Side-chain substitutions in a minibinder against a Streptomyces barrel protein

The target was an allene oxide cyclase barrel-like domain-containing protein from Streptomyces.

Target sequence: MRHFKHVGLSAATGLAALLVCSHPASASSSTVPVPEQVFQLVARQTQISSIDVDGSSGPSQGDELVVSGDLLRDSATVGNFGEVCTTTRTAPGDEFDLQCAGSLSLTQGQITFQGRFNVTAAGPGDVSLAITGGTGSYRTARGFIHADNVSDTDTQLTVHLIR

Starting minibinder: FPPKLFFRMLFRMYAVKRAFKDLVEEYIANGGDPNDPELQRAIREFERMIRRAERRMKRMMRRLRRQ

The two are predicted to dock like this:
């Protein structure tokens, strides 16, 4: 910073840009690493439907799950979510992949997410979904959501948010 | 975010449907008539049972949320 004052005598045209670019240790509007915000929610479904496309005895490509529910923090409702998943691949033993997309609706706006995960008879395992954007305070949202089925009824969400 | 209970019930449903399909296929493979009125009645009763079980599951999932 102080060197710019003493050295600025040489450059013709670029000087104002250098002085105005007090960020160019960084080349653009996001020139430093943006801290990841991490917070937890509980997703508690309140409605769920499965749609079987062909009446077969197992999962089929194109089968759907449609889910909605509440978002809780410290046992208090803080929002809601909706999610649609489509079966994109099946495998022997009733194994299948779900492609999911949805939104978390919170006081300050929505966070959108999507991703794919594998399901077996043991369940979906660890699930991570990409944050694709949002609305309101979340307009520039990126990052991911880790989902863990912590009980028969509840899924713990760990939101890794970059704004 | 479907919970553990939903996936457990889903896989139980797959198993029940497969067992019934296997019974029907064995009946036919052993010379049973695919158009047998008794068989067709059993198939319709099974399909109704599956639809009732699916509706009951939806109701139970809602009740667990409210607890």
């Amino acid at each position: 910073m102080r060197h710019f004052k003493h050295v600025g005598l040489s450059a013709a045209t670029g000087l104002a840009a250098l002085l105005v670019c007090s960020h160019p240790a960084s080349a653009s509007s996001s020139t430093v690493p943006v801290p990841e915000q991490v917070f937890q929610l509980v997703a508690r479904q309140t409605q769920i439907s499965s749609i079987d496309v062909d009446g077969s005895s197992g999962p089929s490509q194109g089968d759907e799950l449609v889910v909605s529910g509440d978002l809780l923090r410290d046992s208090a409702t803080v929002g809601n979510f909706g999610e649609v998943c489509t079966t994109t691949r099946t495998a022997p033993g009733d194994e299948f992949d779900l492609q999911c997309a949805g939104s978390l609706s919170l006081t300050q706006g929505q966070i959108t997410f999507q991703g794919r995960f594998n399901v077996t008879a043991a369940g979906p395992g660890d699930v991570s979904l990409a944050i694709t954007g949002g609305t309101g305070s979340y307009r520039t949202a990126r990052g991911f959501i880790h989902a863990d089925n912590v009980s028969d009824t509840d899924t713990q969400l760990t939101v890794h948010l970059i704004r | 975010f479907p919970p553990k209970l939903f996936f457990r019930m889903l896989f139980r449903m797959y198993a029940v449907k497969r067992a019934f399909k296997d019974l029907v296929e064995e009946y036919i493979a052993n010379g049973g008539d695919p158009n047998d009125p008794e068989l067709q009645r059993a198939i319709r009763e099974f399909e109704r049972m599956i639809r009732r079980a699916e509706r009951r599951m939806k109701r139970m999932m809602r009740r667990l949320r409210r607890q």

All structures and binding effects here were computed rather than measured, so experiments might tell a different story.

We began with Y14W/R65E, which was predicted to be neutral. The binder's Trp14 kept the tyrosine's contacts with target Gly58, Pro59 and Asp94 and also reached Ser57 and Phe96. Glu65, however, gave up the arginine's packing on target Arg44 and Thr46. The effects may have cancelled, or both may have been small. The starting design remained the baseline.

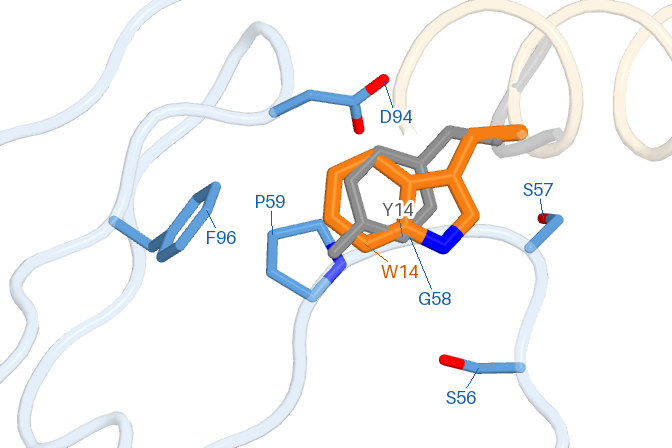
Y14W near target Gly58, Pro59, Asp94 and Phe96, with the old side chain gray, the new one orange and target residues blue. In every panel, a dashed line is a polar contact in that particular model; some don't hold up in repeat predictions, and the text doesn't count them.

For F1T/P3T/L5K/M61L, the prediction was a large loss, with no reliable bound structure. In the baseline, binder Phe1 sat among target Ala43, Phe81, Leu104, Phe113, Leu129, Ala147, Thr155 and Leu157. A small, polar threonine would probably fill that greasy pocket poorly, although the other substitutions could share the blame.

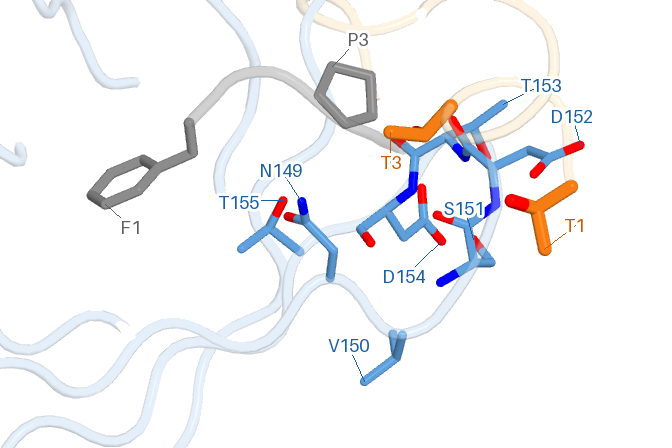
F1T and P3T laid onto the baseline pose, near target Asn149 through Thr155.

M61Y, in the binder's second helix, was computed to be harmless. The methionine had touched target Ile48 and hydrogen-bonded through its backbone to Gln45. Tyrosine lost that bond but lay against Gln45, Thr46 and Ile48. There seemed to be room for a ring but no reward, and we kept methionine.

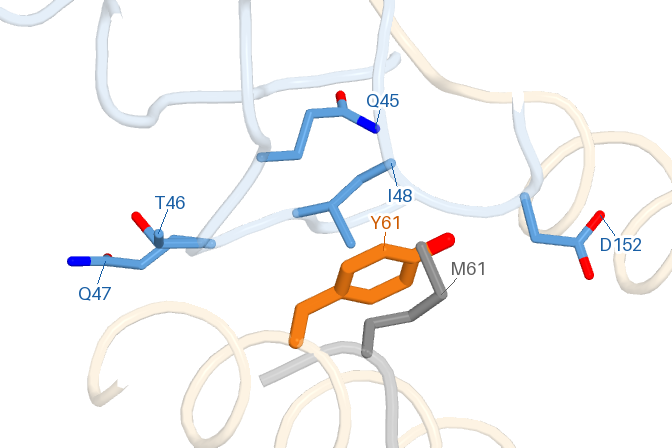
M61Y beside target Gln45, Thr46 and Ile48.

F7Y, in the first helix, was also predicted to be neutral. Either ring rested on target Val119 and Pro124, and the added hydroxyl found no hydrogen-bond partner on the target. The baseline stood.

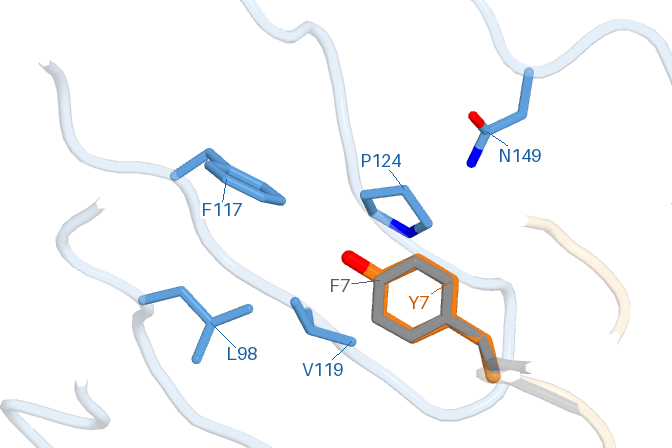
F7Y beside target Val119 and Pro124.

Next came P2N/M61Q, which was expected to reduce affinity sharply. The model could no longer place the binder with confidence. Binder Pro2 had touched target Ile48 and Val67, and Met61 had shared Ile48, so polar amides plausibly made poor partners for this hydrophobic surface.

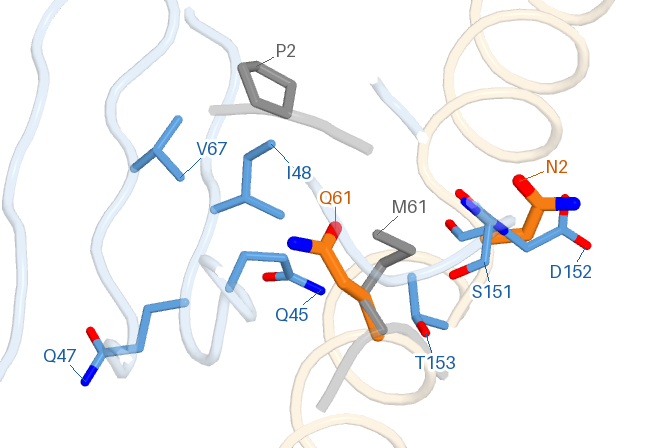
P2N and M61Q laid onto the baseline pose, near target Gln45, Ile48 and Val67.

P2E alone was predicted to be strongly deleterious, again without a dependable pose. This design isolated binder position 2. Glutamate removed the proline's rigidity and would have brought a charge toward target Ile48 and Val67, with the acidic Glu83 nearby. Burying a carboxylate there was probably costly.

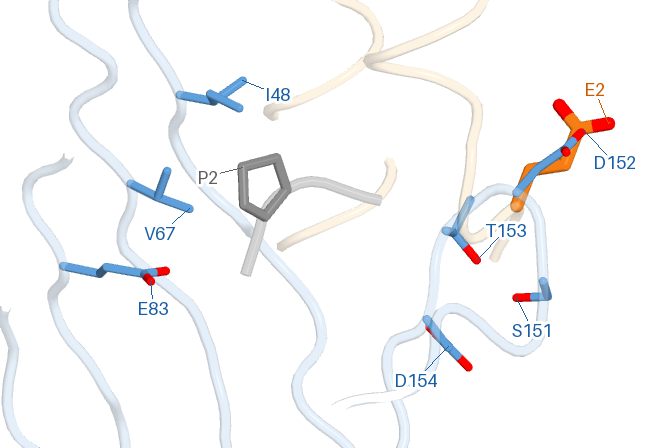
P2E laid onto the baseline pose, near target Ile48, Val67 and Glu83.

With F7Y/R65L, the computed result was essentially unchanged. Binder Tyr7 still lay on target Val119 and Pro124, while Leu65 left target Arg44 and touched Gln45, Thr46 and Thr153. That rearrangement brought no evident advantage, and neither substitution was kept.

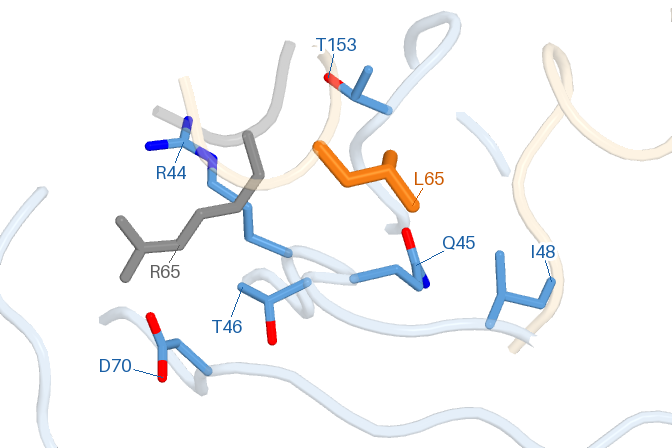
R65L near target Arg44, Gln45, Thr46 and Thr153.

P3I/F6Y/R62E/R65Q was computed to be highly unfavorable. Binder Ile3 lost the proline's contact with target Asp152, and Tyr6 brought a hydroxyl to the nonpolar patch at target Ile48 and Leu65. Binder position 62 only grazed the target before and after, while Gln65 gained a hydrogen bond to the backbone of target Thr46. These modest changes did not readily explain so large a loss.

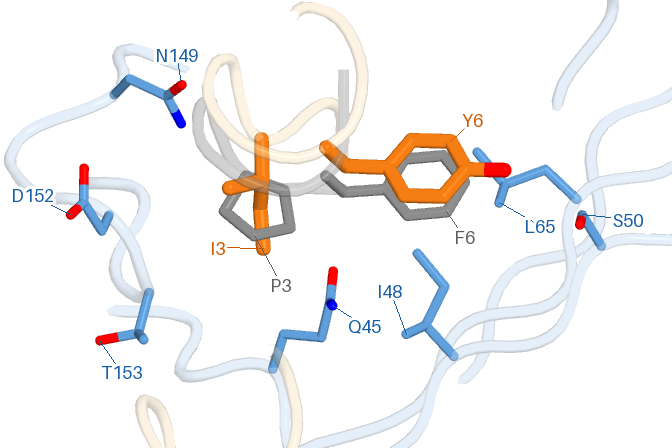
P3I and F6Y near target Gln45, Ile48, Leu65 and Asp152.

P2Y/P3N/F6L/K58Y gave a large predicted loss and no trustworthy pose. It replaced both prolines in the binder's N-terminal loop, took the Phe6 ring away from target Ile48 and Leu65, and removed the lysine that hydrogen-bonded to target Ser49. Tyrosine may have been too bulky for position 2, but no single cause could be separated out.

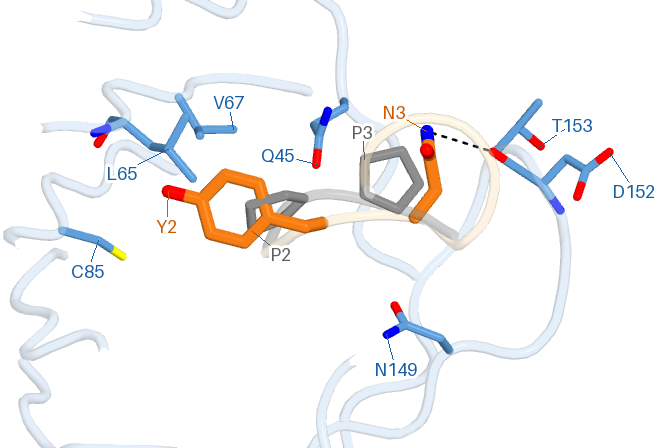
P2Y and P3N near target Gln45, Leu65, Val67 and Asp152.

R65A was predicted to be beneficial. The binder's alanine still touched target Thr46 but no longer met Arg44. Relief from having two positive charges together could have contributed, yet glutamate and leucine had also dropped that contact in designs with no net gain. Small size may therefore have mattered, or alanine's liking for helices. This design became the baseline.

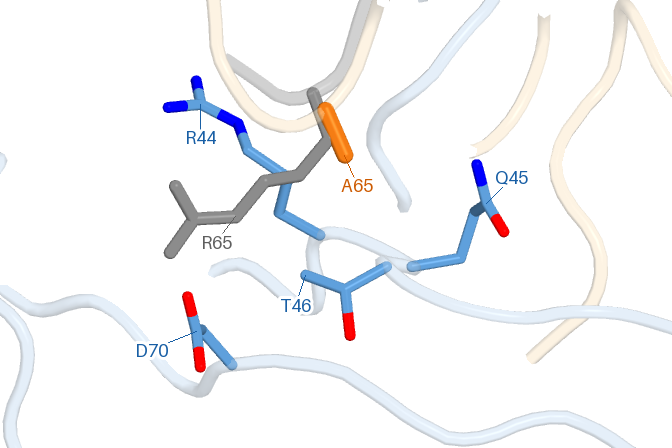
R65A beside target Arg44 and Thr46.

On that background, F1Q/K4Y/F7E/Y14F was expected to reduce affinity greatly, and its binding mode was left uncertain. Glutamine replaced the binder's pocket-filling Phe1, and glutamate replaced a ring lying on target Leu98, Val119 and Pro124. Both put polar groups where hydrophobic ones had been, a likely problem, though the changes facing target Asn149 and Pro59 were not tested apart.

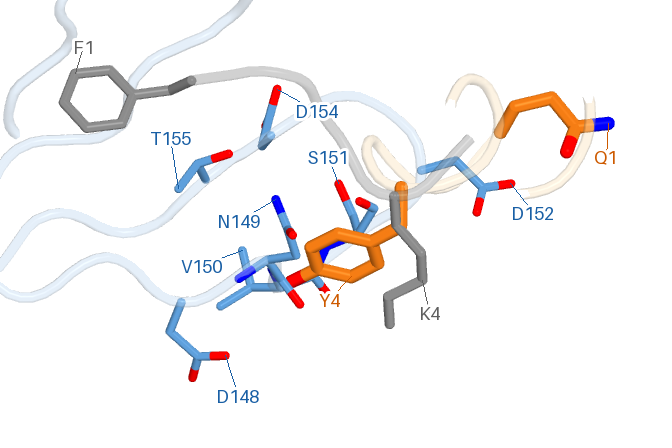
F1Q and K4Y laid onto the baseline pose, near target Asp148 through Asp152 and Thr155.

P2I/K58E produced a predicted gain. Binder Ile2 kept the contact with target Ile48 and exchanged Val67 for Leu65 and Cys85. Glu58 lay against target Ser49 without the lysine's hydrogen bond. Proline was evidently not essential at position 2. Set beside asparagine, glutamate and tyrosine, isoleucine suggested a preference for a moderately sized aliphatic side chain, although K58E may have contributed. Both substitutions entered the baseline.

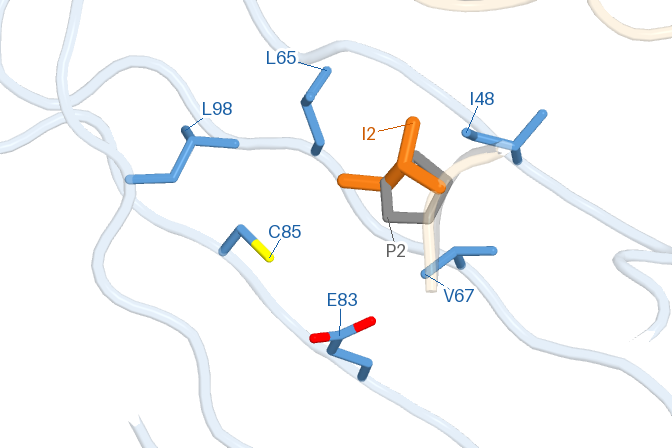
P2I among target Ile48, Leu65, Val67 and Cys85.

F7L/E47K/E54K/M60F was computed to be favorable. Binder Leu7 held on to target Val119 and Pro124 but released Leu65 and Leu98, and binder Phe6 regained a contact with target Leu65. Binder Lys54 newly touched target Ser50, while Lys47 and Phe60 had no lasting contact with the target. The added positive charge may have suited this aspartate-rich face, though binder Arg8 lost its salt bridge to target Asp152. The contacts did not single out a cause, and the whole set was carried forward.

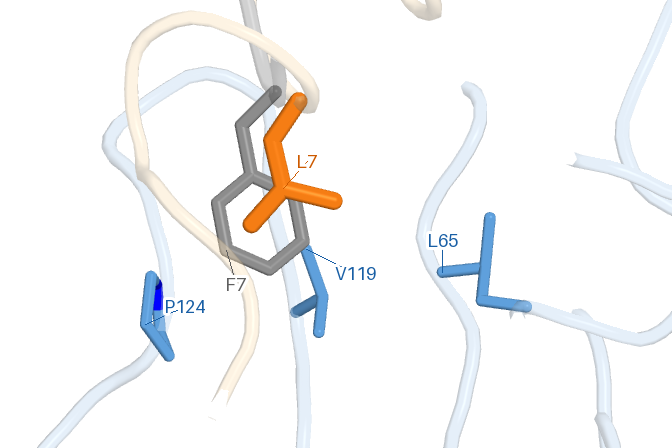
F7L near target Leu65, Val119 and Pro124, with the previous binder laid onto the new pose.

F1V/L5R/K17N/R62Q was predicted to be very harmful. Binder Val1 kept the backbone hydrogen bond to target Glu83, but of the pocket's lining it reached only Phe81 and Thr155. Binder Asn17 lost the lysine's salt bridge to target Asp52 and its hydrogen bond to the Ser56 backbone, and Gln62 lost the arginine's bond to target Gln47. A new salt bridge from binder Arg5 to target Asp152 did not compensate. The underfilled pocket was a likely contributor, suggesting that position 1 needed bulk as well as hydrophobicity.

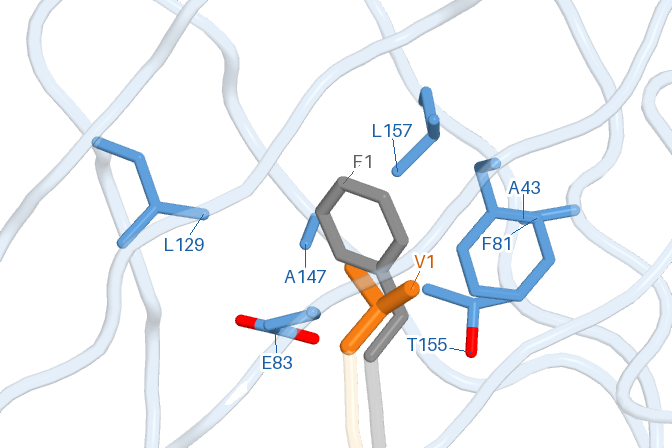
F1V among target Ala43, Phe81, Leu129, Ala147, Thr155 and Leu157.

R18P/L23I was computed to be strongly deleterious, leaving no convincing complex. Binder Arg18 had formed a salt bridge with target Asp94, whereas Leu23 had no stable target contact. Proline both removed the charge and put a helix breaker into the first helix, making it the more likely cause.

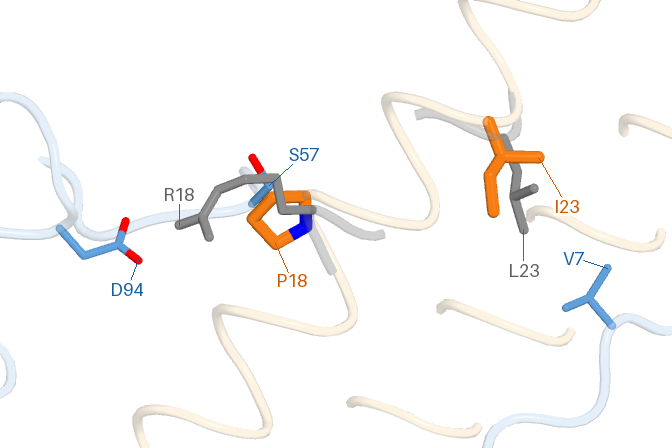
R18P and L23I laid onto the baseline pose, with target Val7, Ser57 and Asp94.

E45N was predicted to be neutral. This position in the binder's second helix made no persistent target contact as either glutamate or asparagine, which fitted the result. We kept the baseline.

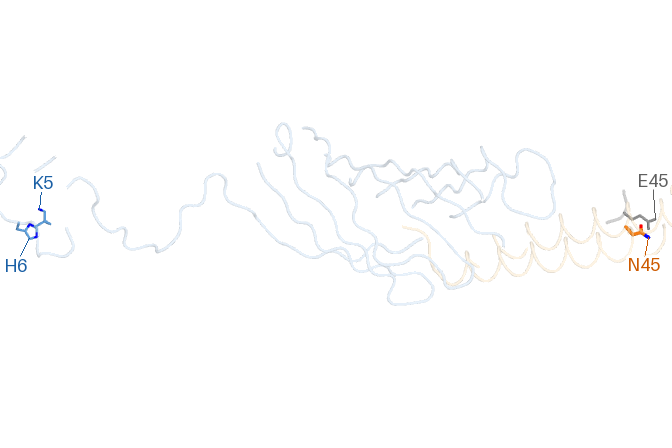
E45N with target Lys5 and His6.

M13I was likewise computed to be harmless. Neither side chain at this position in the binder's first helix engaged the target, and the substitution was not adopted.

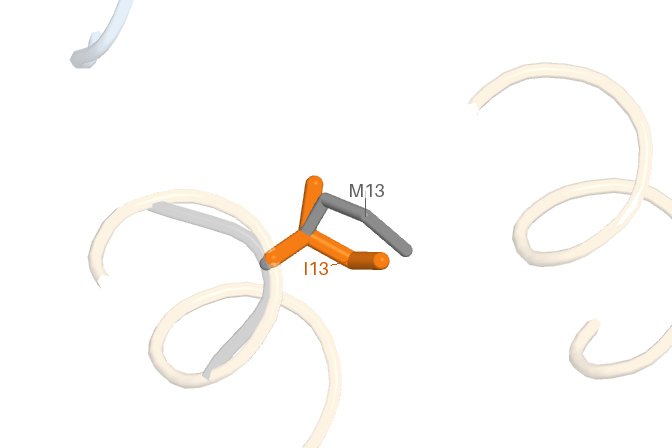
M13I, with no target residue close enough to be drawn.

The best design overall thus combined P2I/F7L/E47K/E54K/K58E/M60F/R65A. It had a confidently modelled interface and a large predicted gain over the start.

Its sequence was: FIPKLFLRMLFRMYAVKRAFKDLVEEYIANGGDPNDPELQRAIREFKRMIRRAKRRMERFMRRLARQ

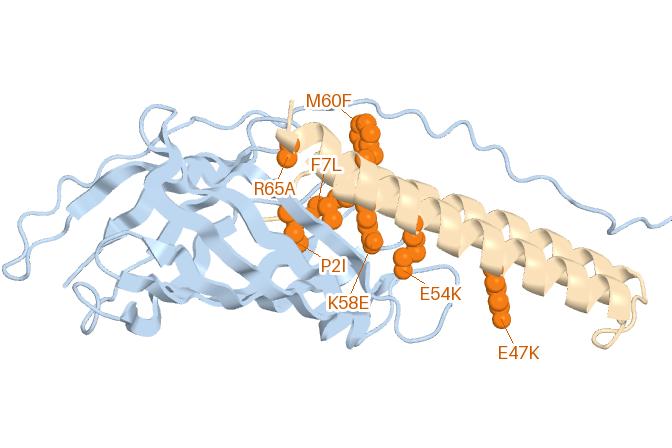
The final complex, with the target pale blue, the binder pale orange and side chains that differ from the start as orange spheres.

So what did this target want? The predictions favored a large hydrophobic ring at binder position 1, filling the pocket around target Phe81, Phe113 and Leu129, although Phe1 was never replaced alone. They favored isoleucine at position 2, against target Leu65 and Cys85, and a small alanine at position 65, against target Thr46.

Along the first helix, the best design used Phe6 on target Ile48 and Leu65, Leu7 on Val119 and Pro124, Phe11 on Phe96 and Val119, and Tyr14 on Pro59. Binder Lys17 and Arg18 supplied positive charges for target Asp52 and Asp94. In the second helix, Met61 covered target Ile48 and Arg62 hydrogen-bonded to target Gln47. Binder positions 7 and 61 tolerated tyrosine, while the substitutions at 13 and 45 made little difference.

The predictions argued most directly against glutamate at binder position 2. From combined substitutions, they also cautioned against small or polar residues at position 1, asparagine or tyrosine at 2, replacing Pro3, charge at 7, removing the basic residues at 17 and 18, and proline within the first helix.